# A minibinder at the histidine loop of PilZ

A histidine sits in a surface loop of the target, just ahead of a short stretch of helix. Its ring can form hydrogen bonds and also offers a flat face for packing, so both polar and nonpolar side chains can meet it. The target is the pilus assembly protein PilZ from Sphingomonadaceae, or possibly one domain of it, and the binder is a helical minibinder of 68 residues.

Target sequence: MGREALNQRDNRRAMRLDVRLAAGLREPGSSQRFDVDVIDLSVVGFRCETSFTLVTGSAVFVTIPGLGPLECTVAWRRGYIYGCEFDRPLHNAVFDHIAAQHRKL

Starting binder: NRLRASFAQTLADLERFVRETGMEFVKEMAEDFRAIFSKEELSAKDIAELRAIQSQFEAPAEDHRRRQ

Modelled complex:
């Protein structure tokens, strides 16, 4: 756990990739989609920008292009930026797919 | 046992989806799922991993049809 701070194999969970990814958020029981711009991503969560107001602690579904709704929780807000956590960490193949398609060059 | 039946259905759906679409990342999910599901005994960690794959597979299938 402590070698080289956060080695590659151990820390896919800690890795955050800068991305440029338009996504939708939706609250359970609602058909209303809130457009958000995802600015970084890890296997455990993401940060996004939006002018829509989301409730910290609430459950939402995020729809990422090429993928359907994924369950997550709004963890915090700072200005127009929200931090969200996936309810279950992304499978490594799912994360790699998103990274290959949307990472900033 | 309901859980095992649900996993068996998911494996069948994963393998069918891969045959129909050829999506490489879903193929990796299916391979991992099958490897875990084929064990004689499933630990709590194994079950959590199968449920995670199950949840994230439904996401690709939903995107294929616009949420339904």
């Amino acid at each position: 756990m402590g070698r080289e701070a956060l080695n590659q194999r151990d820390n896919r969970r800690a890795m955050r990739l800068d991305v440029r990814l338009a996504a939708g958020l939706r609250e359970p029981g609602s058909s209303q989609r809130f457009d958000v711009d995802v600015i970084d991503l890890s296997v455990v969560g993401f940060r996004c920008e939006t002018s829509f107001t989301l409730v910290t602690g609430s459950a939402v579904f995020v729809t990422i292009p090429g993928l359907g709704p994924l369950e997550c929780t709004v963890a915090w807000r700072r200005g127009y930026i929200y931090g969200c956590e996936f309810d279950r960490p992304l499978h490594n193949a799912v994360f790699d797919h998103i990274a290959a398609q949307h990472r900033k060059l | 046992n309901r859980l095992r039946a649900s996993f068996a259905q998911t494996l069948a759906d994963l393998e069918r989806f891969v045959r129909e679409t050829g999506m490489e990342f879903v193929k990796e999910m299916a391979e991992d799922f099958r490897a875990i599901f084929s064990k004689e005994e499933l630990s709590a960690k194994d079950i959590a991993e199968l449920r995670a794959i199950q949840s994230q597979f439904e996401a690709p299938a939903e995107d294929h049809r616009r949420r339904q």

Every structure and binding outcome here is computed, and none has been measured.

The histidine is the target's His91, in a loop that also holds Arg88, Pro89 and Leu90. The helix after it presents Ala93, Val94 and His97. A second target loop, Gly66 to Pro69, leads into a strand bearing Leu70 and Glu71. The binder's helix 2 lies against His91 and the target helix, while its helix 3 runs across both loops.

Each step makes one or more substitutions in the template, meaning the best design so far, and is compared with it. Substitutions always refer to the binder.

## The glycine loop and its neighbours

Step 1 combines M29V, P60F and D63I, and the result is predicted to bind better. In helix 2, Met29 packs against the target's His91 and Val94, whereas the shorter Val29 keeps only His91. In helix 3, Pro60 rests on the target's Leu67, and its replacement Phe60 brushes Gly66, Leu67, Gly68 and His97. The contact at binder position 63 slides from Gly66 and Leu67 to Leu67 and Gly68. Removing a proline may steady helix 3, but no single substitution can take the credit. All three enter the template.

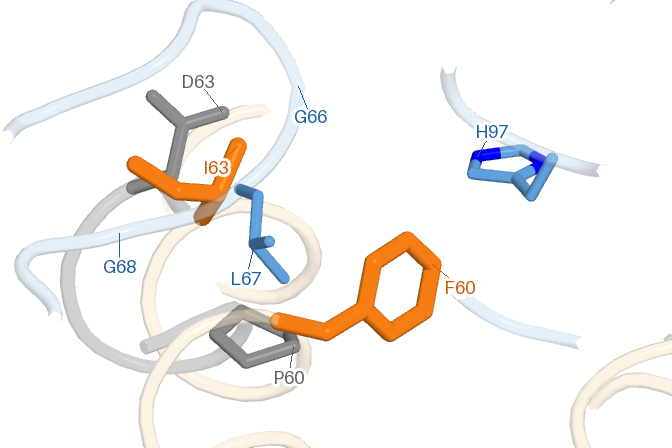
D63I and P60F beside the target's Gly66, Leu67, Gly68 and His97, with old side chains in gray, new ones in orange and target residues in blue. Each close-up shows one of several predicted models, with close polar atoms joined by dashes; a bond that most other predictions lack is treated as absent in the text.

Step 2 tries D32N, R51K and F60Y, giving what is expected to be a far weaker binder. The template's Asp32 hydrogen-bonds to the target's His91, Arg51 packs against Arg88 despite their like charges, and Phe60 grazes the glycine loop. The variant has no reliable placement on the target. Each change looks mild (a charge removed, a cationic group exchanged, a hydroxyl added), and their effects cannot be separated. The template stays.

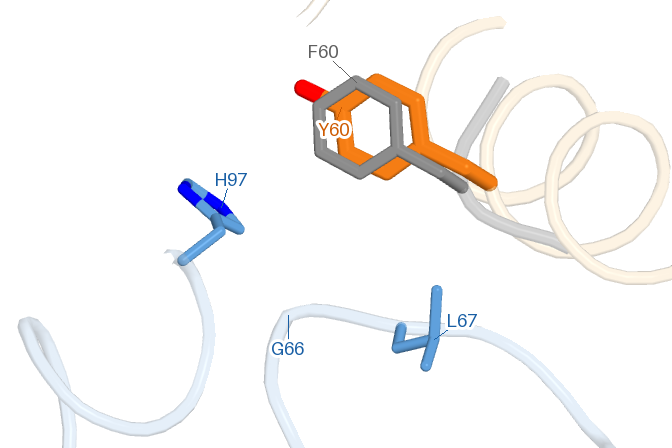
F60Y near the target's Gly66, Leu67 and His97, with the variant laid onto the template's pose.

In step 3, F60A alone is predicted to bind far worse. The binder's Phe60 makes only light contact with Gly66, Leu67, Gly68 and His97, yet with alanine there the complex becomes uncertain. Such faint contacts hardly explain so large a loss, though the ring may shelter Leu67 in a way that a methyl group cannot. Phe60 is kept.

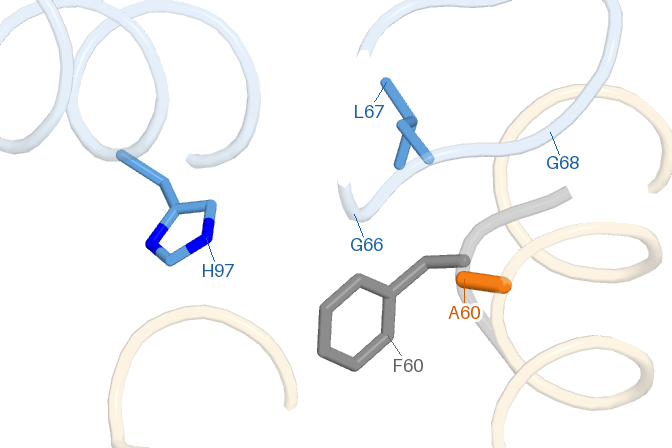
F60A beside the target's Gly66, Leu67, Gly68 and His97.

## Around His91 and along helix 3

Step 4 makes Q56Y, and a much weaker binder is expected. Gln56, in helix 3, hydrogen-bonds to the backbone of the target's Pro89 and His91 and packs against Leu90. With tyrosine, no dependable complex emerges. A glutamine amide can both donate and accept hydrogen bonds, which suits exposed loop backbone, and a bulky, rigid ring probably cannot reproduce that fit. The template is unchanged.

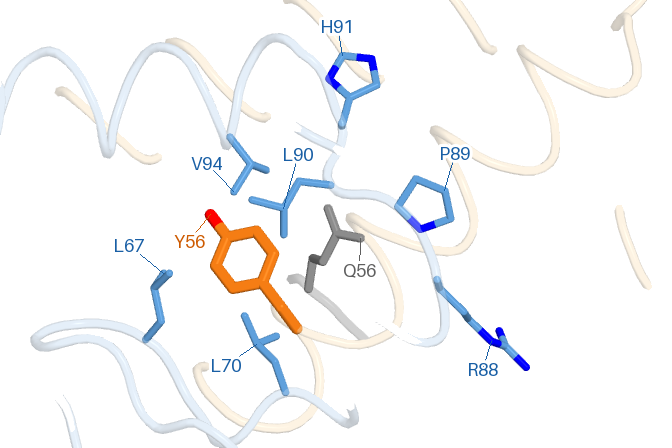
Q56Y among target residues including Pro89, Leu90 and His91.

Step 5 brings together E28A, D32E and A48D, a set predicted to bind much worse. In the template, Glu28 lies on the target's Ala93, Asp32 bonds to and packs against His91, and Ala48 only just reaches Arg88. An aspartate near that arginine might seem attractive, but the variant finds no convincing position. The shorter side chain at 28 or the longer one at 32 could also be responsible. None is retained.

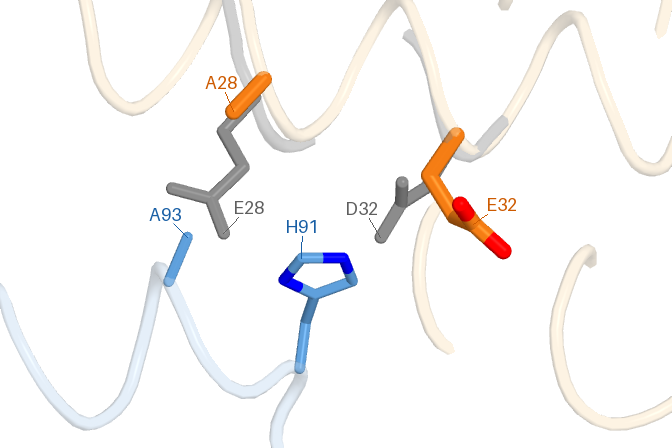
D32E and E28A near the target's His91 and Ala93, with the variant superimposed on the template's pose.

With K45E and A59V, step 6 yields a design expected to be a far weaker binder. The binder's Lys45 has no lasting target contact. Ala59 sits against the target's Gly68, close enough for a hydrogen bond between their backbones. The variant's placement is uncertain. A branched valine could hold the backbones apart, although the charge reversal at 45 may contribute too. Both are dropped.

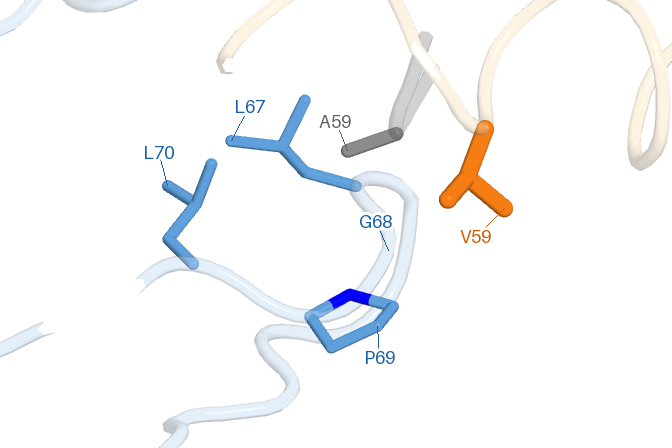
A59V beside the target's Leu67, Gly68, Pro69 and Leu70, with the variant laid onto the template's pose.

Step 7 tests D32E by itself, and it is predicted to bind far worse. Glutamate keeps the charge of Asp32 and adds one methylene, yet the model can no longer place the binder with confidence. The hydrogen bond to the target's His91 therefore seems to depend on reach and geometry. This substitution alone could account for step 5, and Asp32 stays.

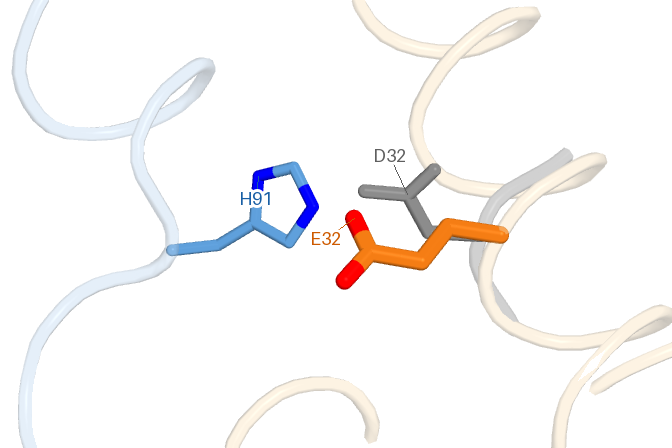
D32E next to the target's His91, with the variant overlaid on the template's pose.

Step 8 joins D32E with E49F and A52P, and the prediction is for much worse binding. The template's Glu49 forms a salt bridge with the target's Arg9, and Ala52 packs against Arg88. Phenylalanine cannot form that bridge, and proline tends to disrupt a helix. No trustworthy complex results, but since D32E is damaging alone, the cost of the other two is unknown. The template holds.

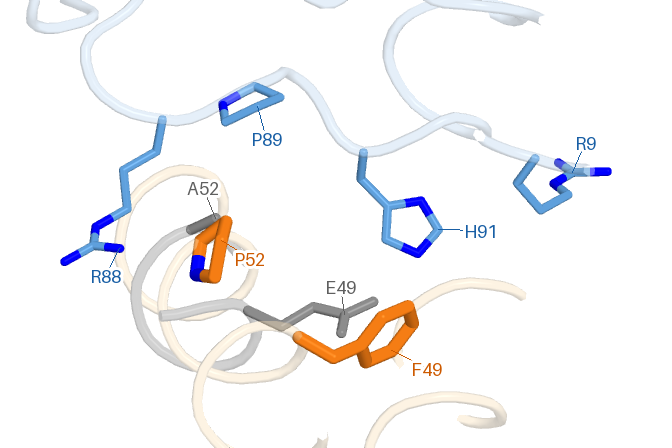
A52P and E49F with the target's Arg9, Arg88, Pro89 and His91.

## Arg88 and the adjoining strand

Step 9 pairs A48F with S55E, both in helix 3, and is expected to give a stronger binder. Ala48 scarcely reaches the target's Arg88, whereas Phe48 packs against both Arg88 and Pro89. Ser55 merely skims Leu70 and Arg88, whereas Glu55 packs on Leu70, hydrogen-bonds to the backbone of Glu71 and forms a salt bridge with Arg88.

The arginine thus gains an aromatic neighbour and an opposite charge, which plausibly outweighs the repulsion between the binder's Glu55 and the target's nearby Glu71. The step does not apportion the gain, and both substitutions join the template.

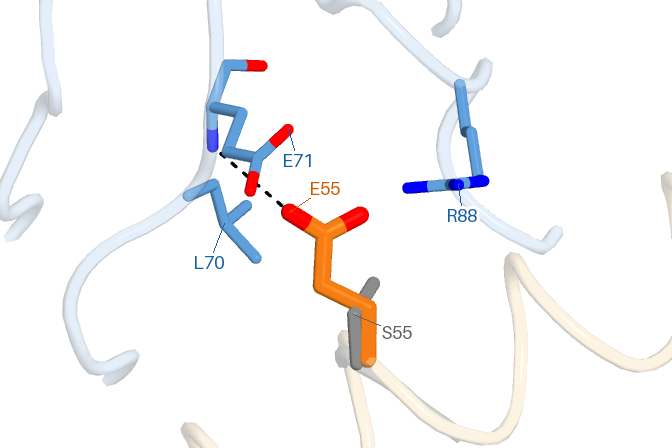
S55E with the target's Leu70, Glu71 and Arg88.

In step 10, Q56E and A59Y together are predicted to bind far worse. The template uses Gln56 on the backbone of Pro89 and His91, and Ala59 against Gly68, while the variant has no settled position. A charged glutamate cannot donate a hydrogen bond as the amide does, and tyrosine may be too large for the close approach to the glycine. Either could be the cause, and neither is kept.

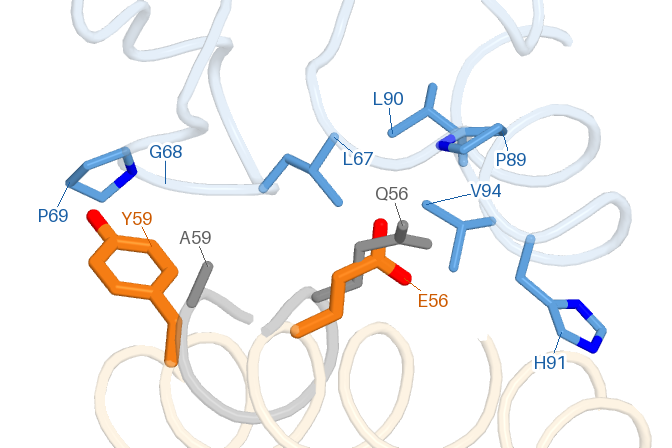
Q56E and A59Y near target residues including Gly68, Pro89, Leu90 and His91.

Step 11 makes the single substitution E55Y, which is expected to produce a much weaker binder. Tyr55 still packs on the target's Leu70 and bonds to the Glu71 backbone, and it escapes the like charge of Glu71. However, the salt bridge to Arg88 gives way to simple packing, and the binder's Arg51 loses its own contact with Arg88. This suggests that the negative charge matters, perhaps partly by letting the two arginines lie together. Glu55 remains.

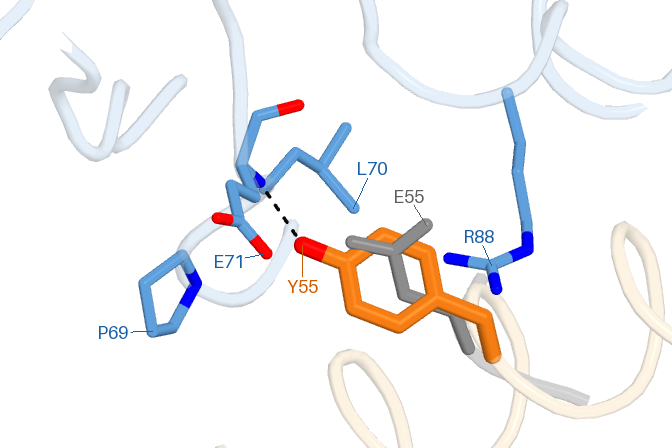
E55Y beside the target's Pro69, Leu70, Glu71 and Arg88.

For step 12, F48Y with Q56L, binding is predicted to be far worse. Phe48 normally covers the target's Arg88 and Pro89, and Gln56 bonds to the loop backbone, but this variant cannot be placed reliably. Leucine might pack against Leu90, yet its side chain offers no hydrogen bonds. That makes it the likelier culprit, though the added hydroxyl at 48 is not tested alone. The template is retained.

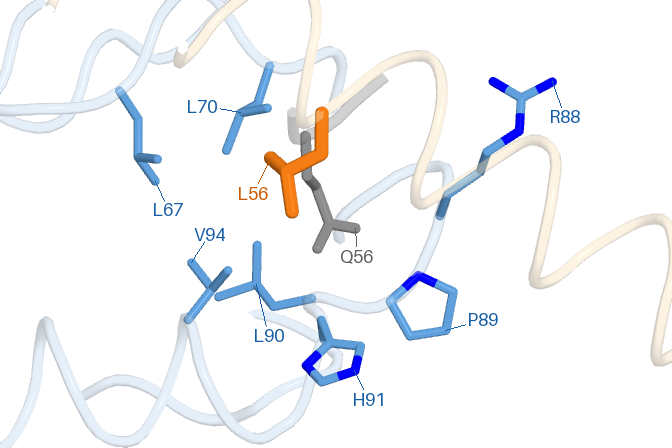
Q56L among target residues including Leu70, Pro89, Leu90 and His91.

## The faces of helices 2 and 3

Step 13 introduces D32N, R51Q and A59S, and the design is expected to be a far weaker binder. The binder shifts on the target. Asn32 lacks the bond to His91 and only grazes the target's Arg78. Gln51 and Ser59 have no steady partners, where their predecessors lie on Arg88 and Gly68, and the binder's Phe25 leaves Val94. With the whole pose moved, the loss cannot be pinned on one position. All three are discarded.

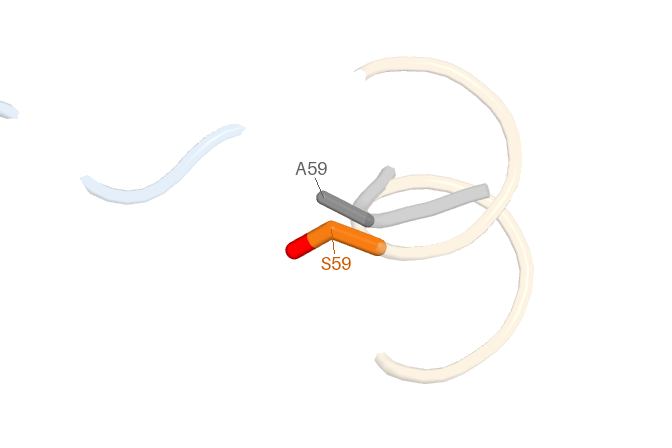
A59S with the old binder laid onto the new pose, where no target residue is near enough to be drawn.

Step 14, F25S with R51G, is predicted to bind much worse. Phe25, in helix 2, covers Ala93, Val94 and His97 on the target helix, and Arg51 lies against Arg88. The variant has no clear docking position. Serine is too small and polar to replace the ring, while glycine removes a side chain and tends to loosen a helix, so both may contribute. The template stands.

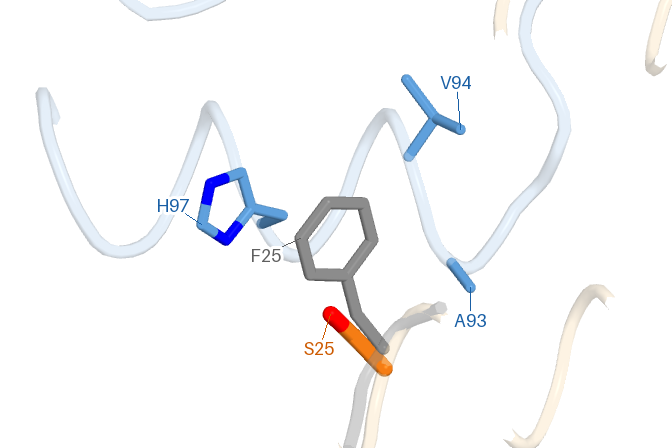
F25S facing the target's Ala93, Val94 and His97, with the variant laid onto the template's pose.

A far weaker binder is expected from step 15, which combines R51K, E55T and Q56H. The original residues engage the target's Arg88, the strand and the backbone around His91, and without them the complex is uncertain. Threonine cannot supply the salt bridge, and histidine holds its polar atoms differently from glutamine. The share of each, and of the lysine, is unresolved. None is carried forward.

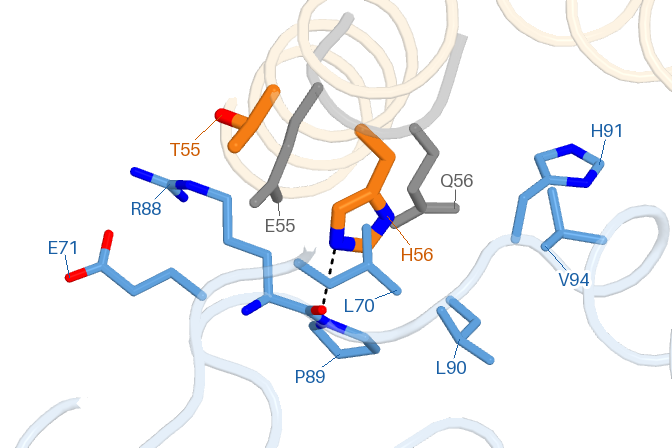
Q56H and E55T with target residues including Leu70, Glu71, Arg88, Pro89 and His91.

Step 16 makes I63D, restoring the starting residue, and is predicted to bind better. Ile63 packs against the target's Gly68, whereas Asp63 rests on Gly66. No new hydrogen bond or salt bridge explains the gain, though a polar residue may suit this edge of the interface. The result hints that the gain in step 1 comes from its other substitutions, although the surrounding design has changed since. Asp63 is adopted.

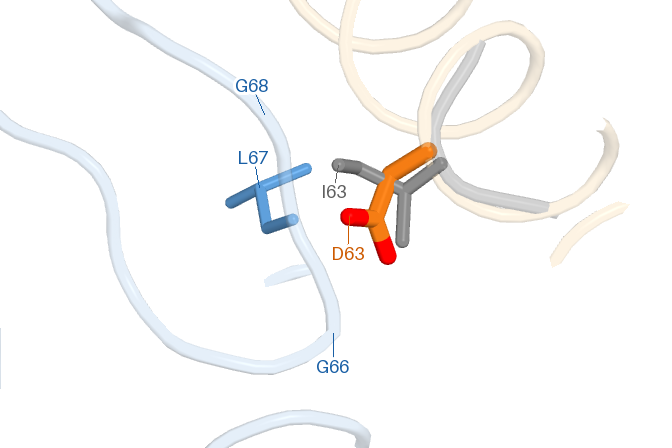
I63D beside the target's Gly66, Leu67 and Gly68.

## What this target wants

The best design overall comes from step 16 and differs from the start by M29V, A48F, S55E and P60F. It is predicted to bind far better than the starting design, with a confidently modelled interface.

Final binder: NRLRASFAQTLADLERFVRETGMEFVKEVAEDFRAIFSKEELSAKDIFELRAIQEQFEAFAEDHRRRQ

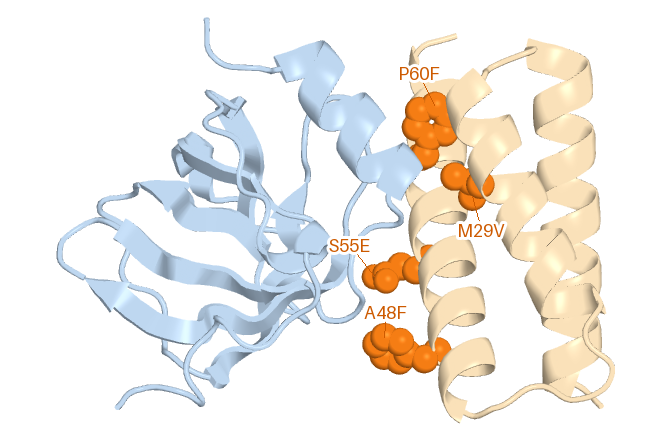
The whole final complex, with the target in pale blue, the binder in pale orange and the side chains that differ from the start as orange spheres.

At the target's His91 loop, the predictions favor polar side chains of precise shape: the binder's Asp32 for the histidine and Gln56 for the backbone, with Val29 and Ile53 packing on His91. Glutamate at 32 and tyrosine at 56 each suffice for a large predicted loss, and no other replacement at either position appears in an improved design.

Around the target's Arg88, they favor a negative charge at binder position 55, flanked by packing from Phe48, Arg51 and Ala52. Tyrosine is a poor stand-in for that charge.

At the glycine loop, the favored arrangement is a small Ala59 against Gly68, phenylalanine rather than alanine at 60, and aspartate rather than isoleucine at 63. On the target helix, Phe25 supplies a broad nonpolar contact, with Glu28 alongside. The evidence for positions 25, 28, 48, 51, 52 and 59 comes only from combined substitutions and is less firm.

The predictions argue against removing the Arg88 salt bridge, crowding the contacts with the target's backbone, or assuming that a chemically similar residue will fit equally well.